# Nanobody substitutions against a Kurthia glyoxalase-domain protein

The target is a glyoxalase/fosfomycin resistance/dioxygenase domain-containing protein from Kurthia.

Target sequence: MSPMQNSEKEILVSDLELSVDYYSTILGIQGEGSKFVDEKKKFVIHLKQATDVTEIHPKKLQPELYVCVDTVEELYSMYLTYRNNGALFAFNPRDTYEEGIRFKEFAIRDLDGYVIAFKTTLSKENQAVH

Starting nanobody (VHH), numbered sequentially: EVQLVESGGGLVQPGGSLRLSCTASGMISEILAMGWYRQAPGNQRELAATIFDDGSTDYADSVKGRFTISRDKNTVYLQMNSLKPEDTAVYYCHLLIAETPYSVATYWGQGTQVTVSS

The predicted pose of the binder on its target:
Amino acid sequence: MSPMQNSEKEILVSDLELSVDYYSTILGIQGEGSKFVDEKKKFVIHLKQATDVTEIHPKKLQPELYVCVDTVEELYSMYLTYRNNGALFAFNPRDTYEEGIRFKEFAIRDLDGYVIAFKTTLSKENQAVH
Amino acid sequence: EVQLVESGGGLVQPGGSLRLSCTASGMISEILAMGWYRQAPGNQRELAATIFDDGSTDYADSVKGRFTISRDKNTVYLQMNSLKPEDTAVYYCHLLIAETPYSVATYWGQGTQVTVSS
């Protein structure tokens, strides 16, 4: 069983056909119909047509999905690819912190405002700043 | 045809200081990060310090509080204070650039020897 044990997300979108096109062409994620799978980054996204626009509620304070990347080089390579493809960005590479761990992180946005973040671990900050 | 010119290495007593510099020249489009890695005899090359295009920095735990990285355009500096014998290594300038709109490239300097010995 190859479960979607890392990240699997169902996303309600305003225009399924446009979103499918965006995910496949701009984000370059392999897909079948409205299902998008990135086996290297271990995530699955199911796009589904919302029946009413009020069902579209992207999170305000955090991404819908976090994708961990092994190296800074890989992170920037993905960033450049998305930037050149014309992806919408929530933010460019910057430092972020979560549970005392420091990351280099960027985030892209889909057509309805759903956010996918990509991050890689950095060294901890200097303790002398206390 | 990117070229990295390093300077500032040498022999110093424990507790001493050195300042390394590295200037990138040639066909340089967009610098994403610059810094230094180091390699002691018998070891793998490992991070010492990196500075990113947004000004943020990353240091190996072993050098935090003693080393300070800074950048001025295409030149990166490493101020090394309170040097210890275990800091003895070849220090390699490291450059990460957006070589094309879709790809990154990594360039390395030829290395500069730092020796800390009493």
């Amino acid at each position: 069983m190859s479960p979607m044990q890392n990240s699997e997300k169902e996303i309600l979108v305003s225009d399924l056909e446009l979103s499918v096109d965006y995910y496949s062409t701009i984000l370059g994620i392999q897909g079948e119909g409205s299902k998008f799978v990135d086996e290297k980054k271990k995530f699955v996204i199911h796009l589904k047509q919302a029946t009413d626009v009020t069902e579209i509620h992207p999170k305000k304070l955090q991404p819908e999905l976090y994708v961990c990347v092994d190296t800074v080089e890989e992170l920037y390579s993905m960033y450049l690819t998305y930037r050149n493809n014309g992806a919408l960005f929530a933010f460019n590479p910057r430092d972020t912190y979560e549970e005392g761990i420091r990351f280099k992180e960027f985030a892209i946005r889909d057509l309805d405002g759903y956010v996918i973040a990509f991050k890689t671990t950095l060294s901890k900050e200097n303790q002398a700043v206390h | 045809e990117v070229q990295l010119v390093e300077s500032g290495g040498g022999l110093v007593q424990p507790g001493g200081s050195l300042r390394l510099s590295c200037t990138a020249s040639g066909m340089i489009s967009e610098i994403l990060a610059m810094g230094w890695y180091r390699q002691a005899p018998g070891n793998q090359r490992e991070l010492a310090a990196t500075i990113f295009d947004d000004g943020s920095t990353d240091y190996a735990d072993s050098v935090k509080g003693r080393f300070t990285i800074s950048r001025d355009k295409n030149t990166v500096y490493l101020q090394m204070n309170s040097l210890k014998p275990e800091d003895t290594a070849v220090y390699y300038c490291h450059l990460l650039i957006a070589e094309t709109p879709y790809s990154v490239a990594t360039y390395w300097g030829q290395g500069t020897q730092v020796t800390v010995s009493s």

All structures and binding effects described here are computed predictions, not experimental measurements.

## Asp54Leu

Binder Asp54, in CDR2, forms a salt bridge with target Lys104. The Asp54Leu variant is predicted to bind far worse than the starting baseline and is dropped. The binder can no longer be placed reliably, plausibly because leucine cannot pair with the lysine's charge.

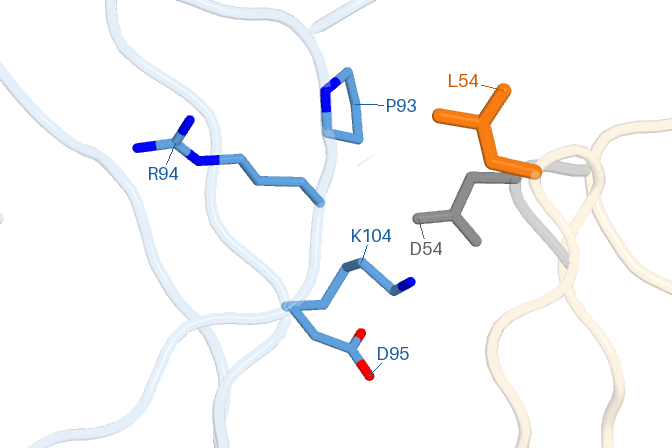
Asp54Leu laid onto the earlier pose (old side chain gray, new orange), with target Pro93, Arg94, Asp95 and Lys104 in blue. Here and below, any dashes link polar atoms that lie close in one sampled model; the text counts only contacts that most of the models share.

## Ala33Met

Binder Ala33, in CDR1, has no consistent contact with the target. The predicted outcome of Ala33Met is essentially no change, and the baseline stays. Methionine reaches target Val72, but this hydrophobic contact appears to add little by itself.

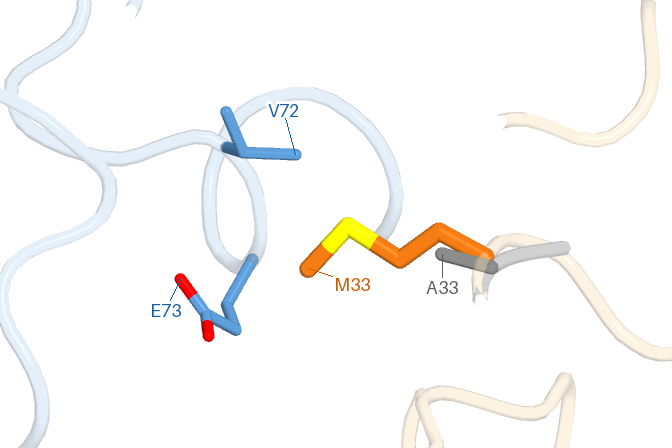
Ala33Met with target Val72 and Glu73.

## Ala98Pro

Binder Ala98, in CDR3, rests against Leu80 on a target helix. With Ala98Pro, computed binding comes out stronger, and the variant becomes the baseline.

Proline keeps the Leu80 contact. Binder Tyr102 and Val104 gain backbone hydrogen bonds to target Thr81 and Ser77, respectively, and binder Asp53 gains a hydrogen bond to target Tyr76. The proline ring restricts the backbone and may hold CDR3 in a shape that fits the helix.

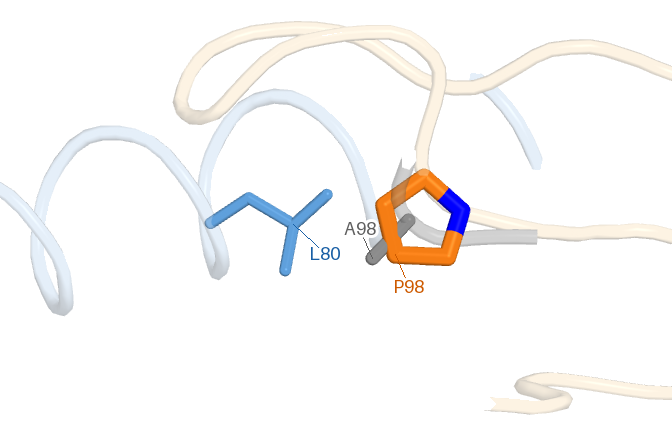
Ala98Pro with target Leu80.

## Val104Ser

Binder Val104, in CDR3, lies against target Glu73 and Tyr76 and makes a backbone hydrogen bond to Ser77. For Val104Ser, the predicted verdict is neutral, and valine is retained. Serine keeps the backbone bond and adds hydrogen bonds to target Ser77 and the Glu73 backbone, which may offset the lost packing.

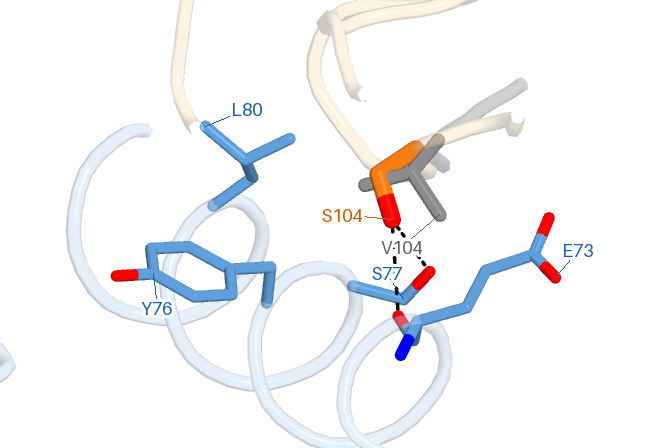
Val104Ser with target Glu73, Tyr76, Ser77 and Leu80.

## Ala33Met + Tyr59Gln

Binder Ala33 lacks a steady partner, while Tyr59, in CDR2, makes a backbone hydrogen bond to target Ser123. The modelled interaction of Ala33Met + Tyr59Gln gains strength over the baseline, and both substitutions are carried forward.

Met33 only grazes target Val72, as Gln59 does target Ser123 and Lys124. Binder Asp53 now also leans on target Tyr76. At target Ser77, binder Tyr102 gains a backbone hydrogen bond, while Val104 trades its own for packing. The benefit may therefore be indirect. Ala33Met alone is neutral on the starting design, but Tyr59Gln is not tested separately, so the credit stays with the pair.

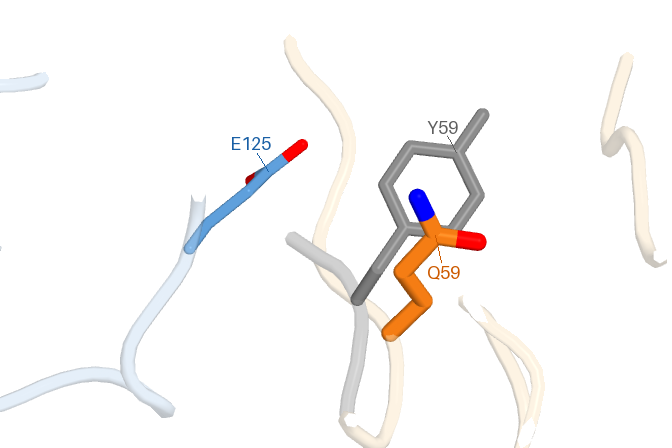
Tyr59Gln with target Glu125.

## Leu96His

Binder Leu96, in CDR3, sits against target Glu73 and Tyr76. The predicted outcome of Leu96His is a large loss of binding, so leucine stays.

Histidine contacts Glu73 but not Tyr76. Binder Met33 and Phe52 gain contact with target Val72, and Met33 with Tyr76, while binder Tyr102 loses its packing against target Asn84. A flat, polar ring probably fits this spot less well than leucine.

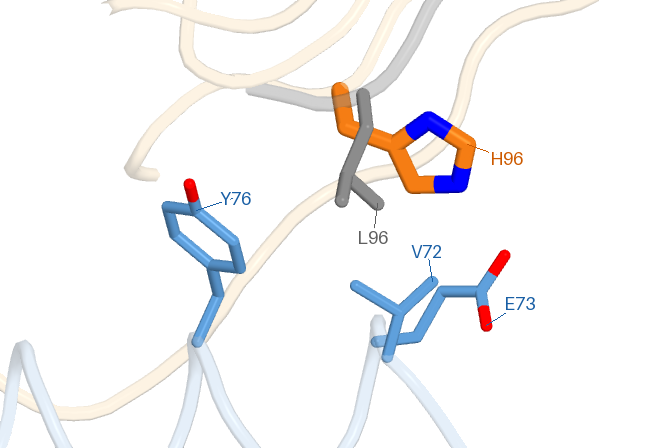
Leu96His with target Val72, Glu73 and Tyr76.

## Leu32Met + Phe52Met

Binder Leu32 (CDR1) and Phe52 (CDR2) both press against target Tyr76, and Phe52 also meets target Lys104. With Leu32Met + Phe52Met, predicted binding comes out far weaker than the baseline, and the pair is discarded. No dependable binding arrangement emerges. Flexible methionines may fail to reproduce the snug fit around Tyr76, though neither substitution can be singled out.

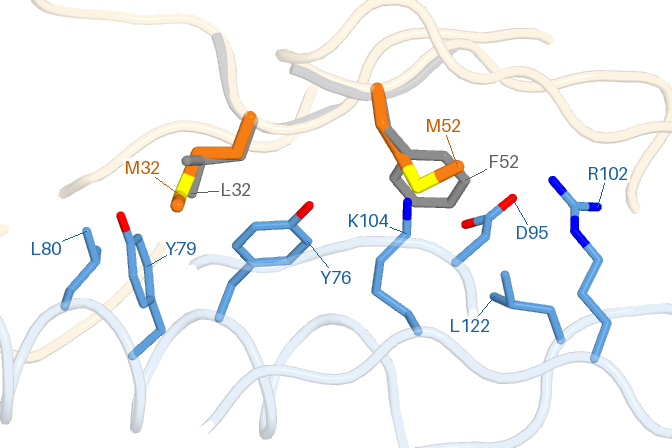
Leu32Met + Phe52Met laid onto the earlier pose, with target residues including Tyr76, Leu80, Lys104 and Leu122.

## Tyr102Val

Binder Tyr102, in CDR3, contacts target Thr81 and Asn84, hydrogen-bonds to Asn84, and makes backbone hydrogen bonds to Ser77 and Thr81. For Tyr102Val, the computed verdict is neutral, and the baseline stands. Valine preserves everything except the hydrogen bond to Asn84, suggesting that backbone bonding and modest packing suffice here.

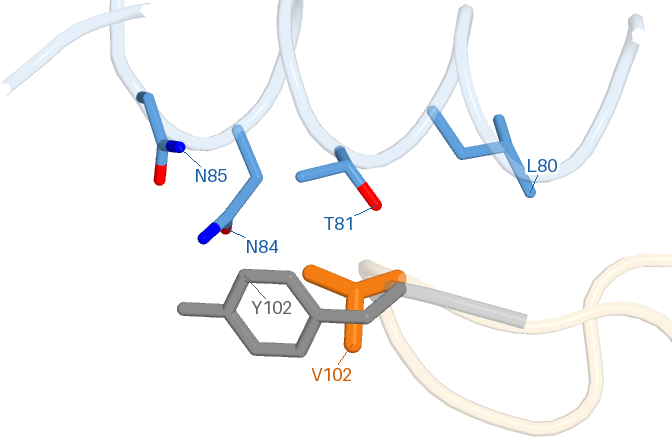
Tyr102Val with target Leu80, Thr81, Asn84 and Asn85.

## Leu96Lys

Binder Leu96 offers a nonpolar surface to target Glu73 and Tyr76. The modelled interaction of Leu96Lys loses much of the baseline's strength, and the variant is dropped.

Lysine forms a salt bridge with Glu73 but leaves Tyr76. Binder Met33 settles against target Val72 and Tyr76, and binder Tyr102 loses its backbone bond to target Thr81. As with histidine, a polar side chain seems a poor exchange for leucine's packing, even with a complementary charge.

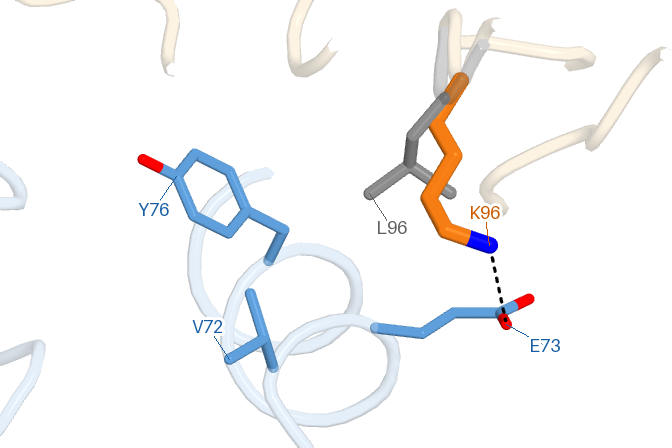
Leu96Lys with target Val72, Glu73 and Tyr76.

## Asp54Ala + Pro98Arg

Binder Asp54 pairs with target Lys104, close to the like-charged Asp95, and binder Pro98 touches target Leu80. The Asp54Ala + Pro98Arg variant is expected to bind far worse and is set aside. Its position on the target is uncertain. Losing the salt bridge, losing proline's rigidity, or both could be responsible.

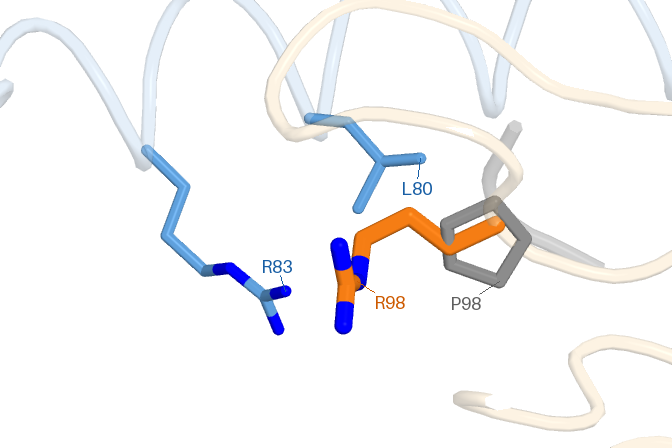
Pro98Arg with target Leu80 and Arg83.

## Thr57Asn

Binder Thr57, in CDR2, hydrogen-bonds through its backbone to target Arg102. The predicted outcome of Thr57Asn is no appreciable change, and threonine stays. The bond persists, presumably because it needs no particular side chain, although binder Val104 loses contact with target Ser77.

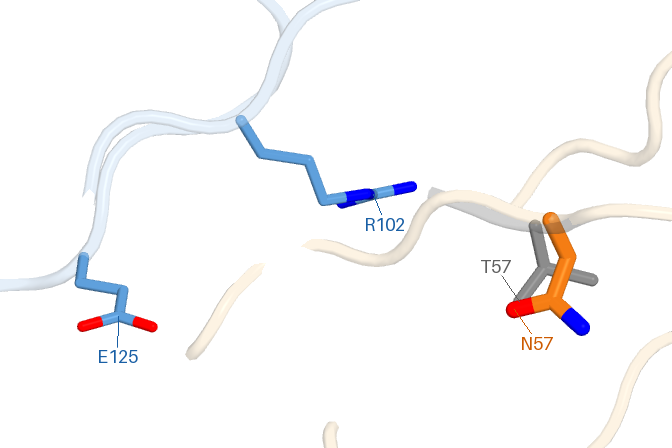
Thr57Asn with target Arg102 and Glu125.

## Asp53Gln

Binder Asp53, in CDR2, touches and hydrogen-bonds to target Tyr76. With Asp53Gln, predicted binding comes out stronger, making this variant the baseline. Glutamine has no persistent target contact, while neighbouring Phe52 gains contact with target Leu122. That packing may help, but the contacts do not fully explain the gain.

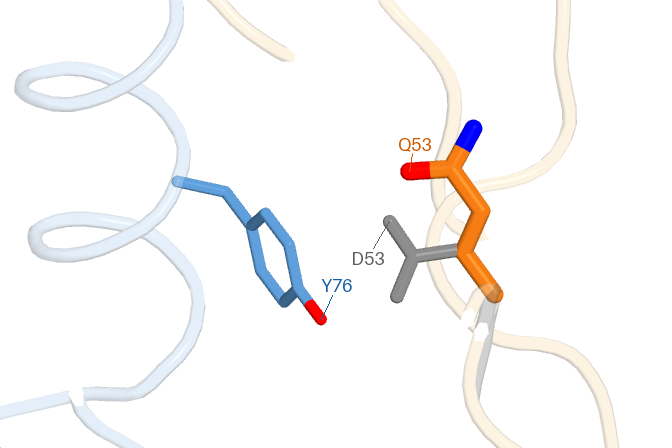
Asp53Gln with target Tyr76.

## Phe52Leu

Binder Phe52 now nestles among target Tyr76, Lys104 and Leu122. For Phe52Leu, the computed verdict is strongly unfavorable, and phenylalanine is kept.

Leucine merely brushes target Tyr76, Pro93, Arg94 and Lys104, and the binder shifts. Its Asp54 loses the salt bridge to target Lys104, its Ser56 loses the bond to target Asp95, and its Asp58 approaches that same negative charge. New contacts from binder Val104 to target Ser77 and Leu80 apparently cannot compensate. The aromatic ring likely seats CDR2 for its polar interactions.

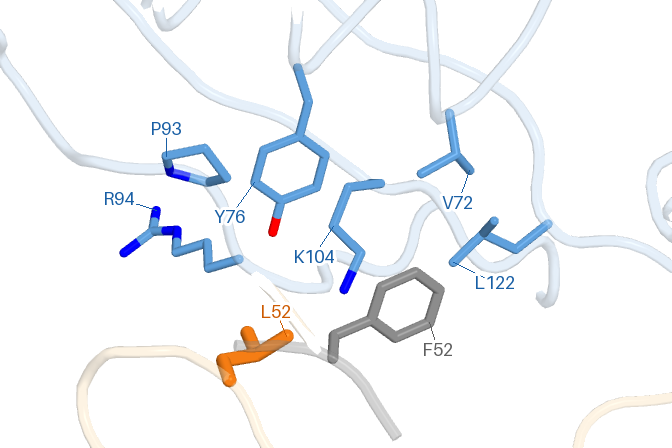
Phe52Leu with target Val72, Tyr76, Pro93, Arg94, Lys104 and Leu122.

## Ser56Asn

Binder Ser56, in CDR2, hydrogen-bonds to target Asp95 and Lys104. The modelled interaction of Ser56Asn roughly keeps the strength of the baseline, which is retained. Asparagine rests against Asp95 without those bonds, and binder Asp58 loses its packing against target Arg102. Serine's hydrogen bonds thus appear dispensable, at least with a polar replacement.

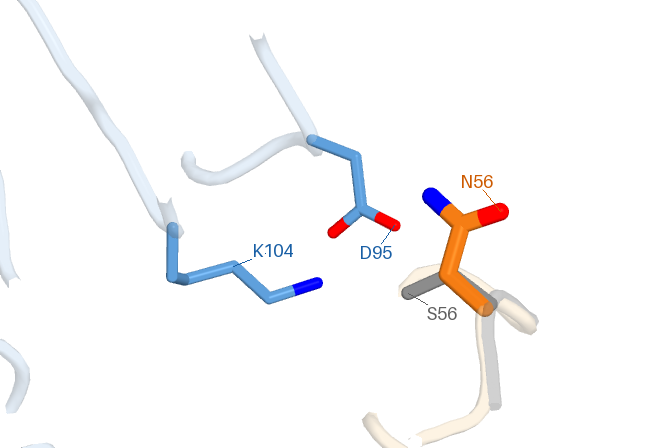
Ser56Asn with target Asp95 and Lys104.

## Thr57Leu

Binder Thr57 engages target Arg102 only through its backbone. The Thr57Leu variant brings no predicted gain or loss and is not adopted. The backbone bond survives again, and binder Lys64 gains contact with target Asn126. The side chain at this position seems to matter little.

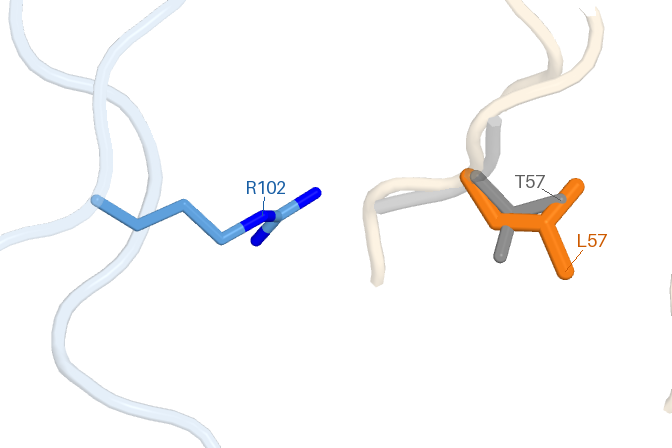
Thr57Leu with target Arg102.

## Asp54Glu + Ser56Leu

Binder Asp54 and Ser56 both engage target Lys104, and Ser56 also bonds to target Asp95. The predicted outcome of Asp54Glu + Ser56Leu is a large loss, and the baseline stays.

Glutamate keeps the salt bridge and adds a hydrogen bond to target Tyr76, while leucine replaces serine's bonds with packing against Asp95. A nonpolar group beside that carboxylate may be costly, or the longer acid may fit poorly; the pair cannot distinguish these explanations.

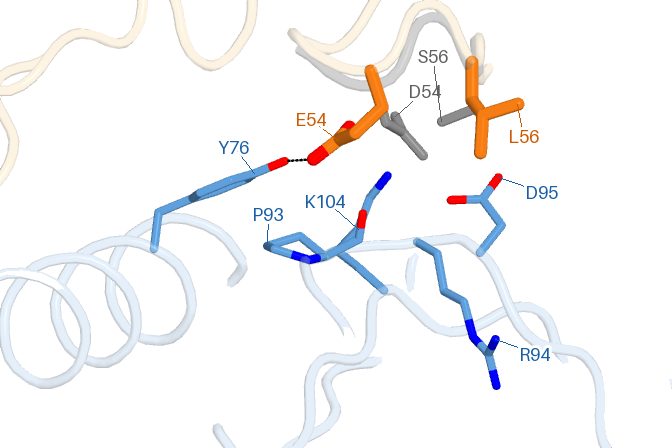
Asp54Glu + Ser56Leu with target Tyr76, Pro93, Arg94, Asp95 and Lys104.

## Ser56Val + Asp58Tyr

Binder Ser56 bonds to target Asp95 and Lys104. Binder Asp58, also in CDR2, forms a salt bridge with target Arg102 and hydrogen-bonds to the Ser123 backbone and side chain. With Ser56Val + Asp58Tyr, computed binding comes out far weaker, and neither substitution is kept.

Valine only skims target Asp95 and Arg102, tyrosine lies against target Arg102 and Leu122, and binder Asp54 loses its salt bridge. Together, the substitutions appear to dismantle a polar network that packing cannot replace.

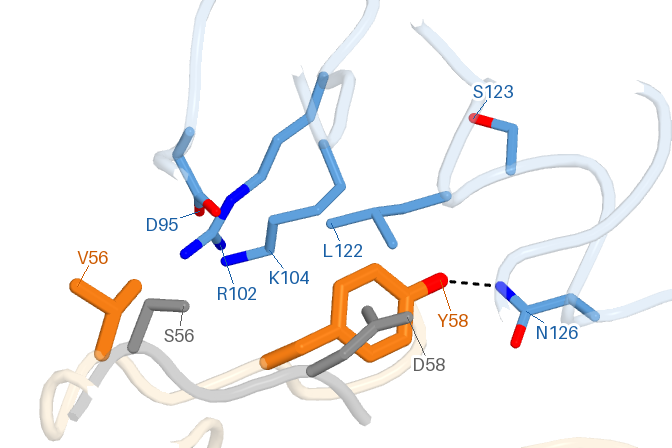
Ser56Val + Asp58Tyr with target Asp95, Arg102, Lys104, Leu122, Ser123 and Asn126.

## Ala33Met + Asp53Gln + Tyr59Gln + Ala98Pro

The best design carries these four substitutions. It is predicted to bind far better than the starting nanobody, with a confidently modelled interface.

Final sequence: EVQLVESGGGLVQPGGSLRLSCTASGMISEILMMGWYRQAPGNQRELAATIFQDGSTDQADSVKGRFTISRDKNTVYLQMNSLKPEDTAVYYCHLLIPETPYSVATYWGQGTQVTVSS

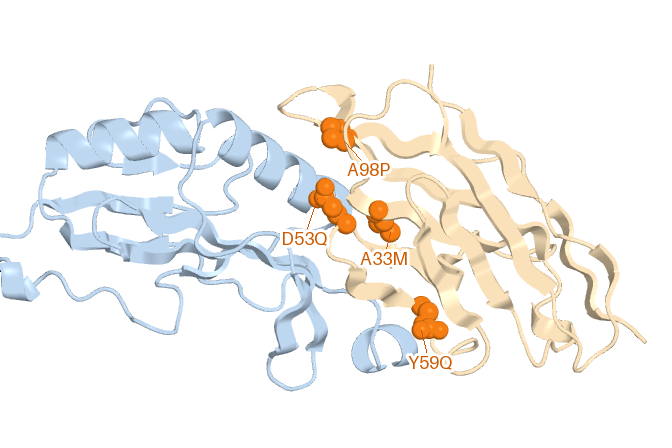
The final complex, with the target pale blue, the binder pale orange and side chains that differ from the start as orange spheres.

Against the target's helical face, the predictions favor hydrophobic packing: binder Leu32, Phe52 and Leu96 around target Tyr76, and a rigid Pro98 against target Leu80. Against the basic strand residues, they favor acids, with binder Asp54 facing target Lys104 and binder Asp58 facing target Arg102, and a small polar residue at binder position 56. The evidence for Leu32 and Asp58 comes only from paired substitutions. Binder Glu30 and Pro101 contact target Arg83 and Asn84, respectively, but are not varied.

Binder positions 57, 102 and 104 tolerate the replacements tried, and predicted gains can come from residues with little direct contact, as with Gln53 and the Met33 and Gln59 pair. The predictions argue against removing the binder's aromatic ring at 52, placing histidine or lysine at 96, or exchanging the polar network at 54, 56 and 58 for hydrophobic bulk.